# Reviewing a nanobody against a bacterial acyl carrier protein

The target was an acyl carrier protein from Pseudomonadota, a small protein that carries growing acyl chains during fatty acid synthesis. The sequence may be one domain of a larger protein.

Target sequence: MSDTPIRDTVLRALGEAVPDADVGHLDPDRRLRDQLDYFDSIDFLNFVEGLHKAFNLDIPERDYPQLATLAGCIDYLQTRLAAR

The site considered here combined loop residues Asp20, Arg31, Asp37, Tyr38, Phe39 and Asp40 with helical residues Arg33, Asp34, Ser41, Ile42 and Asp43. It was mostly acidic, with two arginines at one side and Tyr38 and Ile42 offering nonpolar surface.

The binder was a nanobody, a single antibody domain that usually makes contact through three loops, CDR1 to CDR3. Its residues are numbered sequentially along the chain, not by an antibody scheme.

Starting design: QVQLQESGGGLEQAGDSLRLSCAASGLTSDVLLSGWFRQAPGKEREFVAYIKGYNGRKYYTNSVKGRFTISRDNAKNTVYLQMNSLKPEDTAVYYCAREVQYRVGGGYDSEFYWGQGTQVTVSS

Here is the predicted structure of the unmutated complex.
């Protein structure tokens, strides 16, 4: 099952932050920085801002380590959205 | 050990130009990002401009677009900020920064390095 709204929204936000990236072939358990060429800290912050806007959700800096992988992003967002 | 040295700061009048330089030493890996940040009295440090290491694309905060130009000379490991049409609100300590990538096991990590800062003061 790869068609969840959360996953699709995360991939869209990532593609907007790193427009040259191929987001269709990410290993969900590997770090984004190891799979995306030249993924710098500003790209990551733009990605988090994209998630903030898409989900209307404040993501505090202390939670950033939970966003290191695609699977981590999905799990984090599922948890945060269920709790509100 | 990576060290960054800024130079070129000073006192200018509104409308004048100034060029900042940031020389790096100790670089042993590719630079992901080279950039300039600034901090005015009583304010948080803010992004001014940066260059992505791999493709050379340049990014600017809105308040400096059209007035500031970032550039680099890879042979000298130096990054420049050309600041034209200076305004009093550009008064700040300007810090250069580099994000440097390095290999850790089967993957990569990175580290941010900062210079000590150079003062730019613009009077009306």
């Amino acid at each position: 099952m790869s068609d969840t709204p959360i996953r699709d929204t995360v991939l869209r936000a990532l593609g907007e932050a790193v427009p040259d990236a191929d987001v269709g072939h990410l290993d969900p358990d590997r770090r984004l920085r190891d799979q995306l060429d030249y993924f710098d800290s500003i790209d990551f912050l733009n990605f988090v801002e994209g998630l903030h806007k898409a989900f209307n959700l404040d993501i505090p800096e202390r939670d950033y380590p939970q966003l290191a992988t695609l699977a981590g992003c999905i799990d984090y967002l599922q948890t945060r959205l269920a709790a509100r | 050990q990576v060290q960054l040295q800024e130079s070129g700061g000073g006192l200018e009048q509104a409308g004048d130009s100034l060029r900042l330089s940031c020389a790096a030493s100790g670089l042993t890996s590719d630079v992901l990002l080279s950039g300039w940040f600034r901090q005015a009295p009583g304010k948080e440090r803010e992004f001014v401009a940066y260059i992505k290491g791999y493709n050379g694309r340049k990014y600017y905060t809105n308040s400096v677009k059209g007035r500031f130009t970032i550039s680099r000379d890879n042979a000298k490991n130096t990054v420049y900020l050309q600041m034209n049409s200076l305004k009093p609100e550009d008064t700040a300590v300007y810090y250069c920064a580099r994000e440097v990538q390095y290999r850790v096991g089967g993957g990569y990590d990175s580290e941010f390095y900062w210079g000590q800062g150079t003062q730019v003061t613009v009077s009306s």

The structures were modelled, and whether each change helped or hurt binding was likewise a computed prediction that no experiment has checked. The starting design had no reliably placed interface, so its contacts could not be described. Each variant below was compared with the current lead, the best design up to that point.

## Y54R

This substitution replaced the binder's Tyr54, in CDR2, with arginine, exchanging an aromatic ring for a long, positively charged side chain. What Tyr54 touched was unclear. The variant was predicted to bind about as well as the starting design, which stayed the current lead. Arg54 had no dependable contacts either, so the model offered no structural reason for the result.

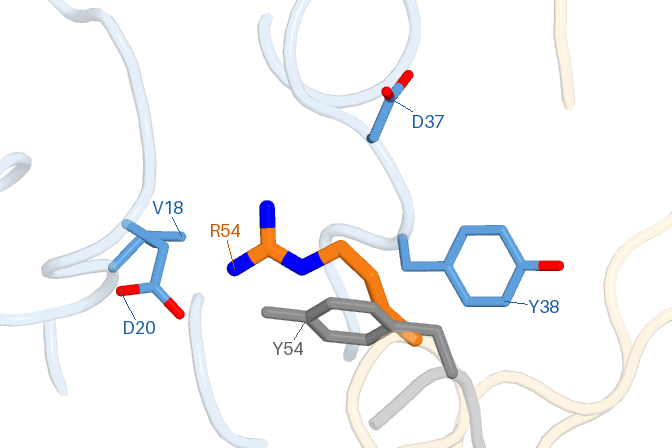
Y54R in close-up, with the old side chain gray, the new one orange and the target's Val18, Asp20, Asp37 and Tyr38 blue. Each close-up shows one of several predicted models, with close polar atoms joined by dashes; the description keeps to bonds found in a majority of the models.

## F112S

Phe112, in CDR3, became serine, a much smaller and more polar residue. The role of the phenylalanine was again unresolved. The substitution was predicted to be tolerated, with essentially no change, and the lead was kept. Since neither version had a trustworthy placement, this said little about what position 112 could contribute.

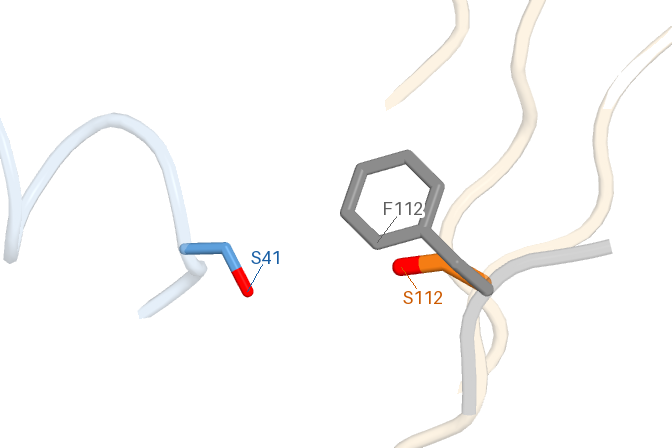
F112S in close-up, near the target's Ser41.

## L33I

Leu33, in CDR1, was replaced by isoleucine, a side chain of the same size and greasiness but with its branch closer to the backbone. The variant was predicted to bind better and became the current lead. Ile33 was now modelled against the target's Asp40 and Ile42. Side-chain shape may have mattered, because size and polarity hardly changed, but without a dependable earlier pose the two interfaces could not be compared.

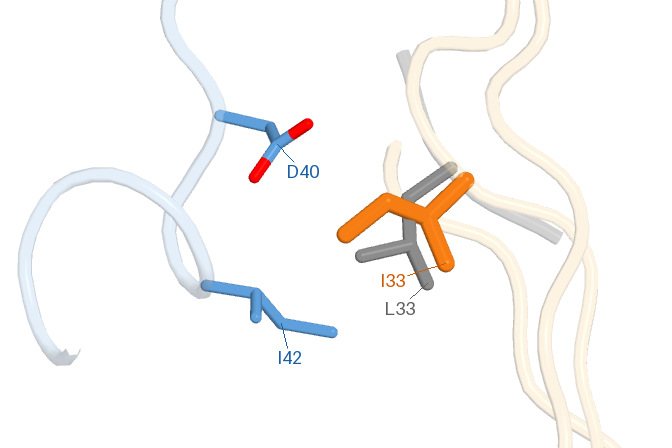
L33I in close-up, with the target's Asp40 and Ile42.

## Y54L with F112Q

In the new lead, Tyr54 made a hydrogen bond to the target's Asp20 and lay against Tyr38, while Phe112 made only slight contact with Ser41. This variant changed them to leucine and glutamine. It was expected to be a far weaker binder, so the lead stood. Neither new residue had a reliable position. Leucine cannot replace tyrosine's hydrogen bond, which may have contributed, but the two substitutions were not separated.

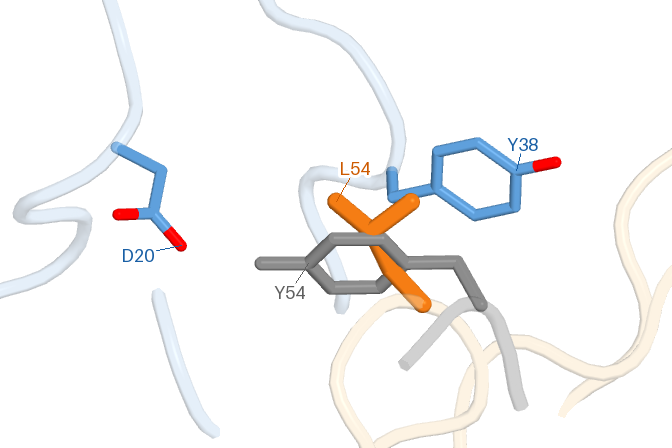
Y54L in close-up, with the target's Asp20 and Tyr38.

## L32V with R57Y

Leu32, in CDR1, packed against the target's Tyr38 and Asp40, and Arg57, in CDR2, formed a salt bridge with Asp20. They became valine and tyrosine. The pair was predicted to be severely damaging and was not carried forward. No confident contacts remained at either position. Valine is shorter than leucine and tyrosine lacks arginine's charge, so both changes could have cost something; their shares are unknown.

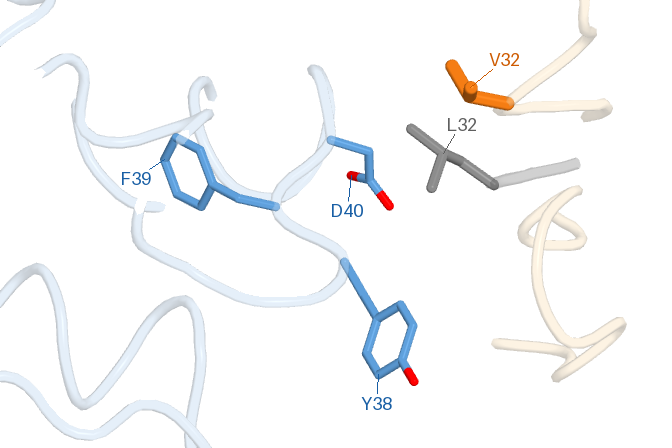
L32V in close-up, with the target's Tyr38, Phe39 and Asp40.

## Y54R, on the L33I lead

The same arginine substitution was now made where Tyr54 had visible contacts: the hydrogen bond to Asp20 and packing on Tyr38. It ranked level with the lead, which did not change. Arg54 still lay against Tyr38 but had no listed bond to Asp20, while the binder's Asp30, in CDR1, now also touched Tyr38. The retained and added packing may have offset the lost hydrogen bond.

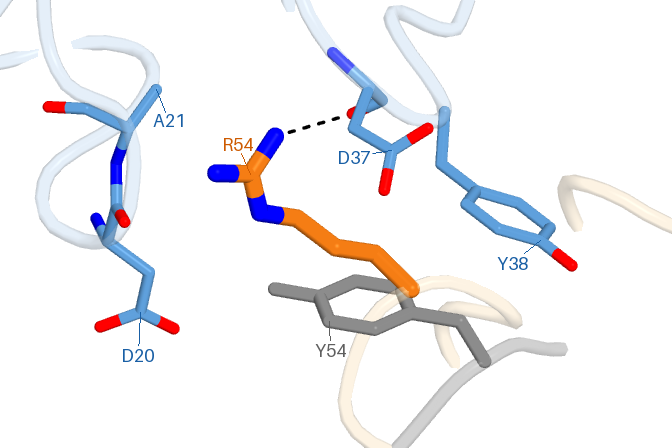
Y54R in close-up, with the target's Asp20, Ala21, Asp37 and Tyr38.

## Y54I with G107T

Tyr54, with the same two contacts, was changed to isoleucine, and Gly107, a CDR3 residue that only grazed the target's Asp34, was changed to threonine. The double variant was predicted to bind much worse, leaving the lead in place. Neither new side chain was placed with confidence. Isoleucine, like leucine, has no polar group to meet Asp20, a plausible part of the loss, although G107T could not be excluded as a cause.

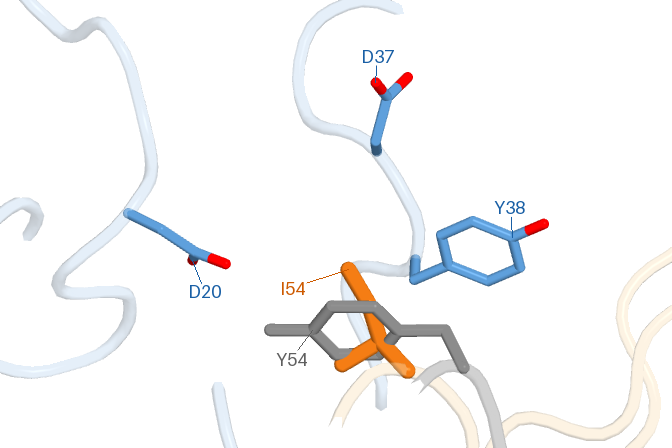
Y54I in close-up, with the target's Asp20, Asp37 and Tyr38.

## I33F

Ile33 packed on the target's Asp40 and Ile42. Here it was replaced by phenylalanine, which is also nonpolar but larger and flat. The substitution was predicted to weaken binding, and isoleucine was retained. Phe33 had no dependable contacts in the model. The bulkier ring may have fitted poorly, which would make nonpolar character alone insufficient at this position.

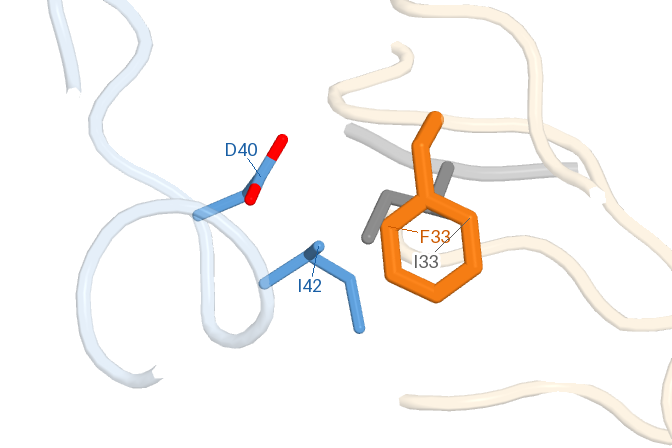
I33F in close-up, with the target's Asp40 and Ile42.

## Y108F

Tyr108, in CDR3, reached the target's Arg31 and Asp34 through hydrogen bonds made by its backbone. Changing it to phenylalanine removed only the side chain's hydroxyl group. Predicted binding was essentially unchanged, and the lead remained. The same backbone hydrogen bonds persisted, which probably explains why the hydroxyl was dispensable.

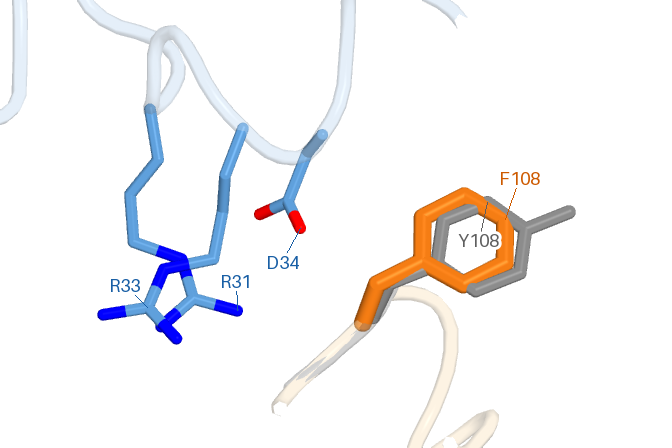
Y108F in close-up, with the target's Arg31, Arg33 and Asp34.

## Y50T with K52Y

Two CDR2 residues changed together. Tyr50 had packed on the target's Ile42, and Lys52 had formed salt bridges with Asp40 and Asp43; they became threonine and tyrosine. The variant ranked far worse and was set aside. Neither replacement had a reliable contact. Losing an aromatic surface and a positive charge facing two acids would both be expected to hurt, but this variant could not apportion the damage.

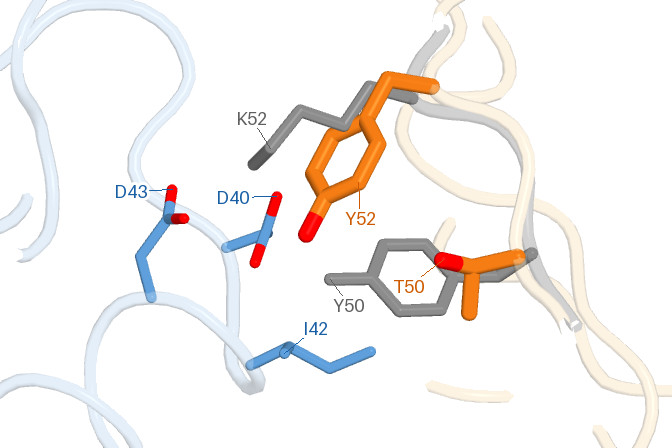
Y50T and K52Y in close-up, laid onto the earlier design's pose, with the target's Asp40, Ile42 and Asp43.

## G106S

Gly106, in CDR3, had no lasting contact with the target. Serine added a small polar side chain there. The change was predicted to be tolerated, neither helping nor hurting noticeably, so the lead was unaltered. Ser106 also made no steady contact, consistent with a position that had little direct part in the interface.

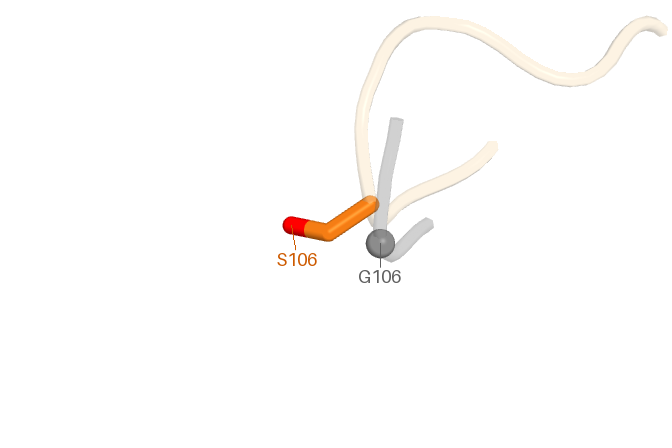
G106S in close-up, with no target residue near enough to be drawn.

## Y50S

This variant changed Tyr50 alone, exchanging the aromatic ring that packed on Ile42 for serine's small polar side chain. It was expected to be a weaker binder, and tyrosine was kept. Ser50 was not confidently placed. The likely cost was the nonpolar surface facing Ile42, and this time no second substitution complicated the reading.

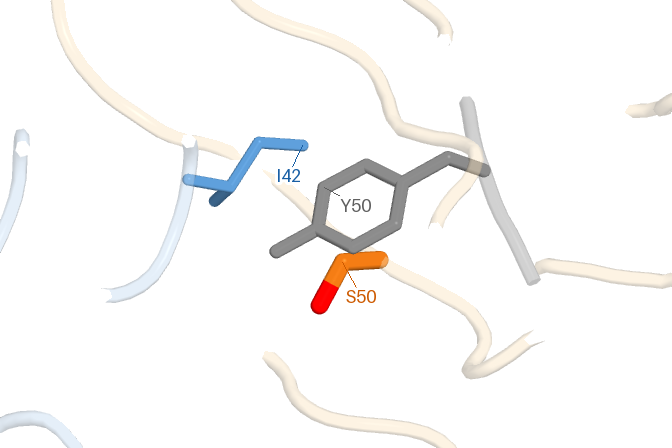
Y50S in close-up, with the target's Ile42.

## G107P with Y108N

Gly107 grazed Asp34, and its neighbor Tyr108 made the backbone hydrogen bonds to Arg31 and Asp34. They became proline and asparagine. The pair was predicted to be damaging and was dropped. The contacts at both positions were no longer reliably seen. Proline restricts the backbone far more than glycine, which may have disturbed a loop that relied on backbone bonding, but Y108N was not tested by itself.

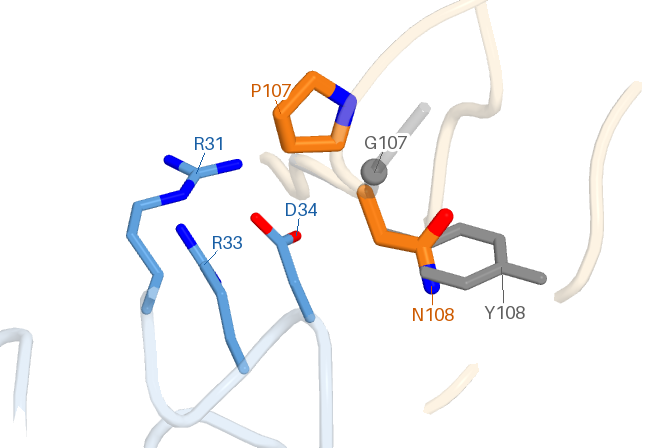
G107P and Y108N in close-up, with the target's Arg31, Arg33 and Asp34.

## D30R with Y54R

Asp30 had no steady contact in the current lead, whereas Tyr54 bonded to Asp20 and packed on Tyr38. Both became arginine. The double variant was predicted to strengthen binding by a large margin and became the current lead. Arg30 formed a salt bridge with the target's Asp37 and packed on Tyr38. Arg54 formed one with Asp20 and kept its packing on Tyr38, while Arg57 lost its own salt bridge to Asp20.

Positive charge beside these acids is a reasonable explanation. Y54R alone had made no clear difference, so the gain appeared to need D30R, but whether D30R would suffice alone was not tested.

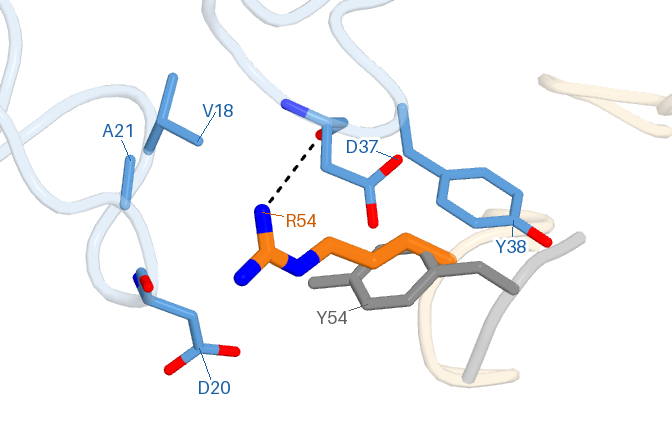
Y54R in close-up, with the target's Val18, Asp20, Ala21, Asp37 and Tyr38.

## G53S

Gly53, next to Arg54 in CDR2, made only marginal contact with Tyr38. Serine gave it a small side chain. The substitution was predicted to bind worse, so glycine stayed. Ser53 actually packed on Tyr38 more fully than glycine had, so the listed contacts do not explain the loss.

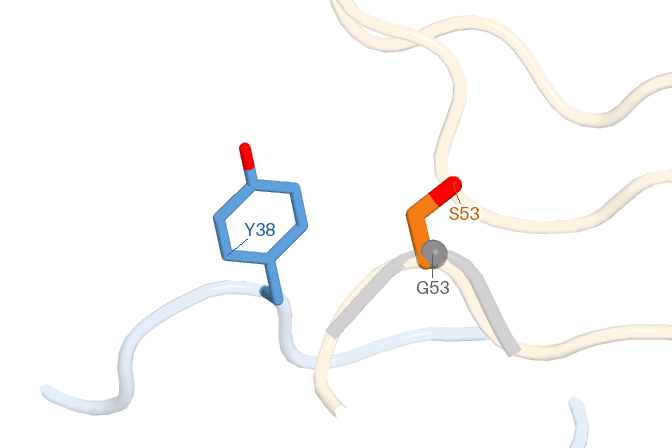
G53S in close-up, with the target's Tyr38.

## R30Y with Y50W

Arg30 held its salt bridge to Asp37 and packed on Tyr38, while Tyr50 packed on Ile42. They became tyrosine and tryptophan. The variant was predicted to bind far worse, and the lead was kept. Tyr30 still packed on Tyr38 and Trp50 on Ile42. The binder's Ile33 and Phe112 gained packing on Ser41, and Tyr59 on Ile42, but Glu99, in CDR3, no longer packed on Asp40.

The lost charge pairing with Asp37 may have outweighed the added packing, although the effect of Y50W was not isolated.

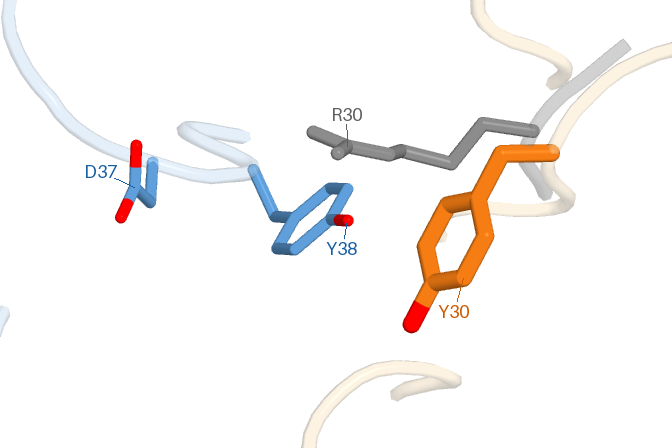
R30Y in close-up, with the target's Asp37 and Tyr38.

## I33R

Ile33, still packed on Asp40 and Ile42, was replaced by long, charged arginine. This was predicted to be severely damaging, and isoleucine remained. Arg33 had no confident placement. Despite the acids nearby, a charged side chain probably suited the nonpolar contact with Ile42 badly.

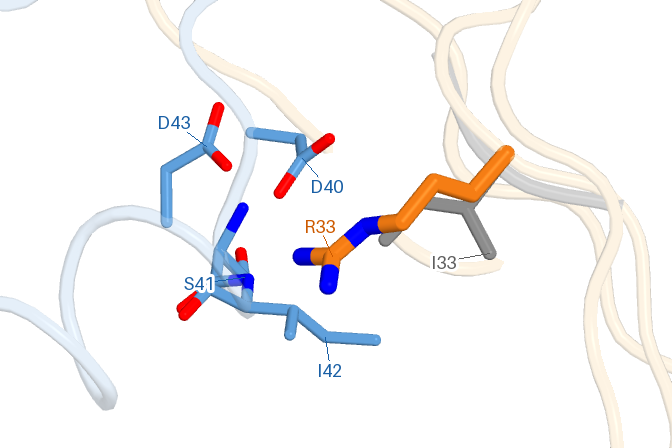
I33R in close-up, laid onto the earlier design's pose, with the target's Asp40, Ser41, Ile42 and Asp43.

## D109E with F112W

Asp109, in CDR3, formed salt bridges with the target's Arg31 and Arg33, and Phe112 made slight contact with Ser41. They became glutamate and tryptophan. The pair was predicted to be advantageous and became the current lead. Glu109 kept both salt bridges, while Trp112 packed on Ser41 and hydrogen-bonded to it. Tryptophan's larger, partly polar ring system may have helped, but the contribution of each substitution remained unresolved.

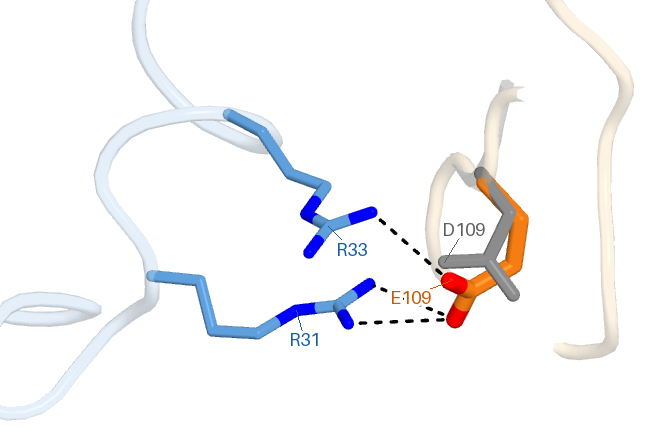
D109E in close-up, with the target's Arg31 and Arg33.

## I33F with Y50N

Ile33 packed on Asp40 and Ile42, and Tyr50 on Ile42. They became phenylalanine and asparagine. The variant ranked much worse, and the lead stood. Phe33 kept only Ile42, and Asn50 had no steady contact. Arg54 and Asn55 gained hydrogen bonds to Asp20, evidently without compensating. Reduced nonpolar packing around Ile42 is the likeliest reason, though the two changes were not separated.

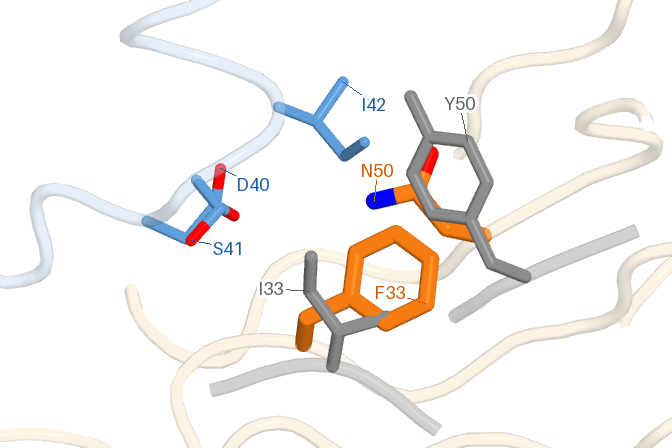
I33F and Y50N in close-up, with the target's Asp40, Ser41 and Ile42.

## The overall best design

The best design was the last lead, carrying L33I, D30R, Y54R, D109E and F112W. It was predicted to bind far better than the starting design, and its modelled interface was confident.

Final design: QVQLQESGGGLEQAGDSLRLSCAASGLTSRVLISGWFRQAPGKEREFVAYIKGRNGRKYYTNSVKGRFTISRDNAKNTVYLQMNSLKPEDTAVYYCAREVQYRVGGGYESEWYWGQGTQVTVSS

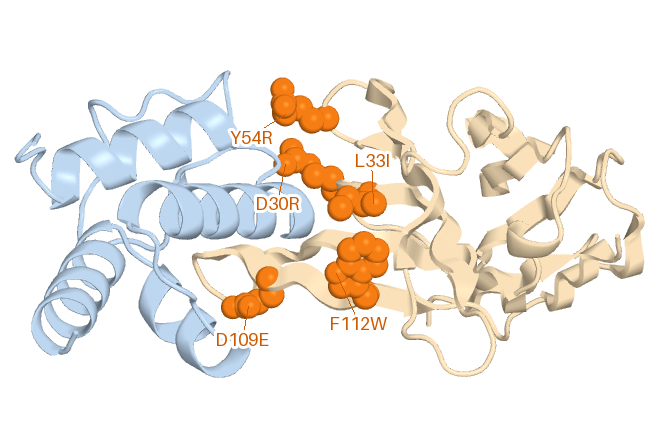
The whole final complex, with the target pale blue, the binder pale orange and the side chains that differ from the start shown as orange spheres.

## What this target wants from a binder

The predictions favored positive charge opposite the target's acids. Arg30 faced Asp37, Arg54 faced Asp20, and Lys52 faced Asp40 and Asp43. At position 54, tyrosine and arginine ranked alike when exchanged alone, but arginine was part of the large gain with D30R. Leucine and isoleucine there appeared only in poor double variants, so plain greasy residues look unpromising but are not individually condemned.

Around Ile42, the predictions favored a close nonpolar fit. Position 33 suited isoleucine better than leucine, phenylalanine or arginine. Position 50 suited tyrosine; serine alone was worse, and threonine, asparagine and tryptophan were seen only in poor pairs. Leu32 packed on Tyr38 and Asp40, and was best left alone, although its valine replacement was tested only alongside R57Y.

CDR3 offered the complementary charge. An acid at position 109 met Arg31 and Arg33, and the backbone at 108 bonded to Arg31 and Asp34, leaving the tyrosine hydroxyl unnecessary. Trp112 added contact with Ser41. Glu99 hydrogen-bonded to Ser41's side chain and backbone despite sitting close to like-charged Asp40; it was never varied, so its value is untested.

The predictions advise against adding a side chain at Gly53, removing the aromatic ring at 50, or putting bulk or charge at 33. Pairing a proline at 107 with a change at 108 also looks risky. Gly106 tolerated serine, and that position seems to offer little. The most useful open questions are D30R alone, and D109E and F112W apart.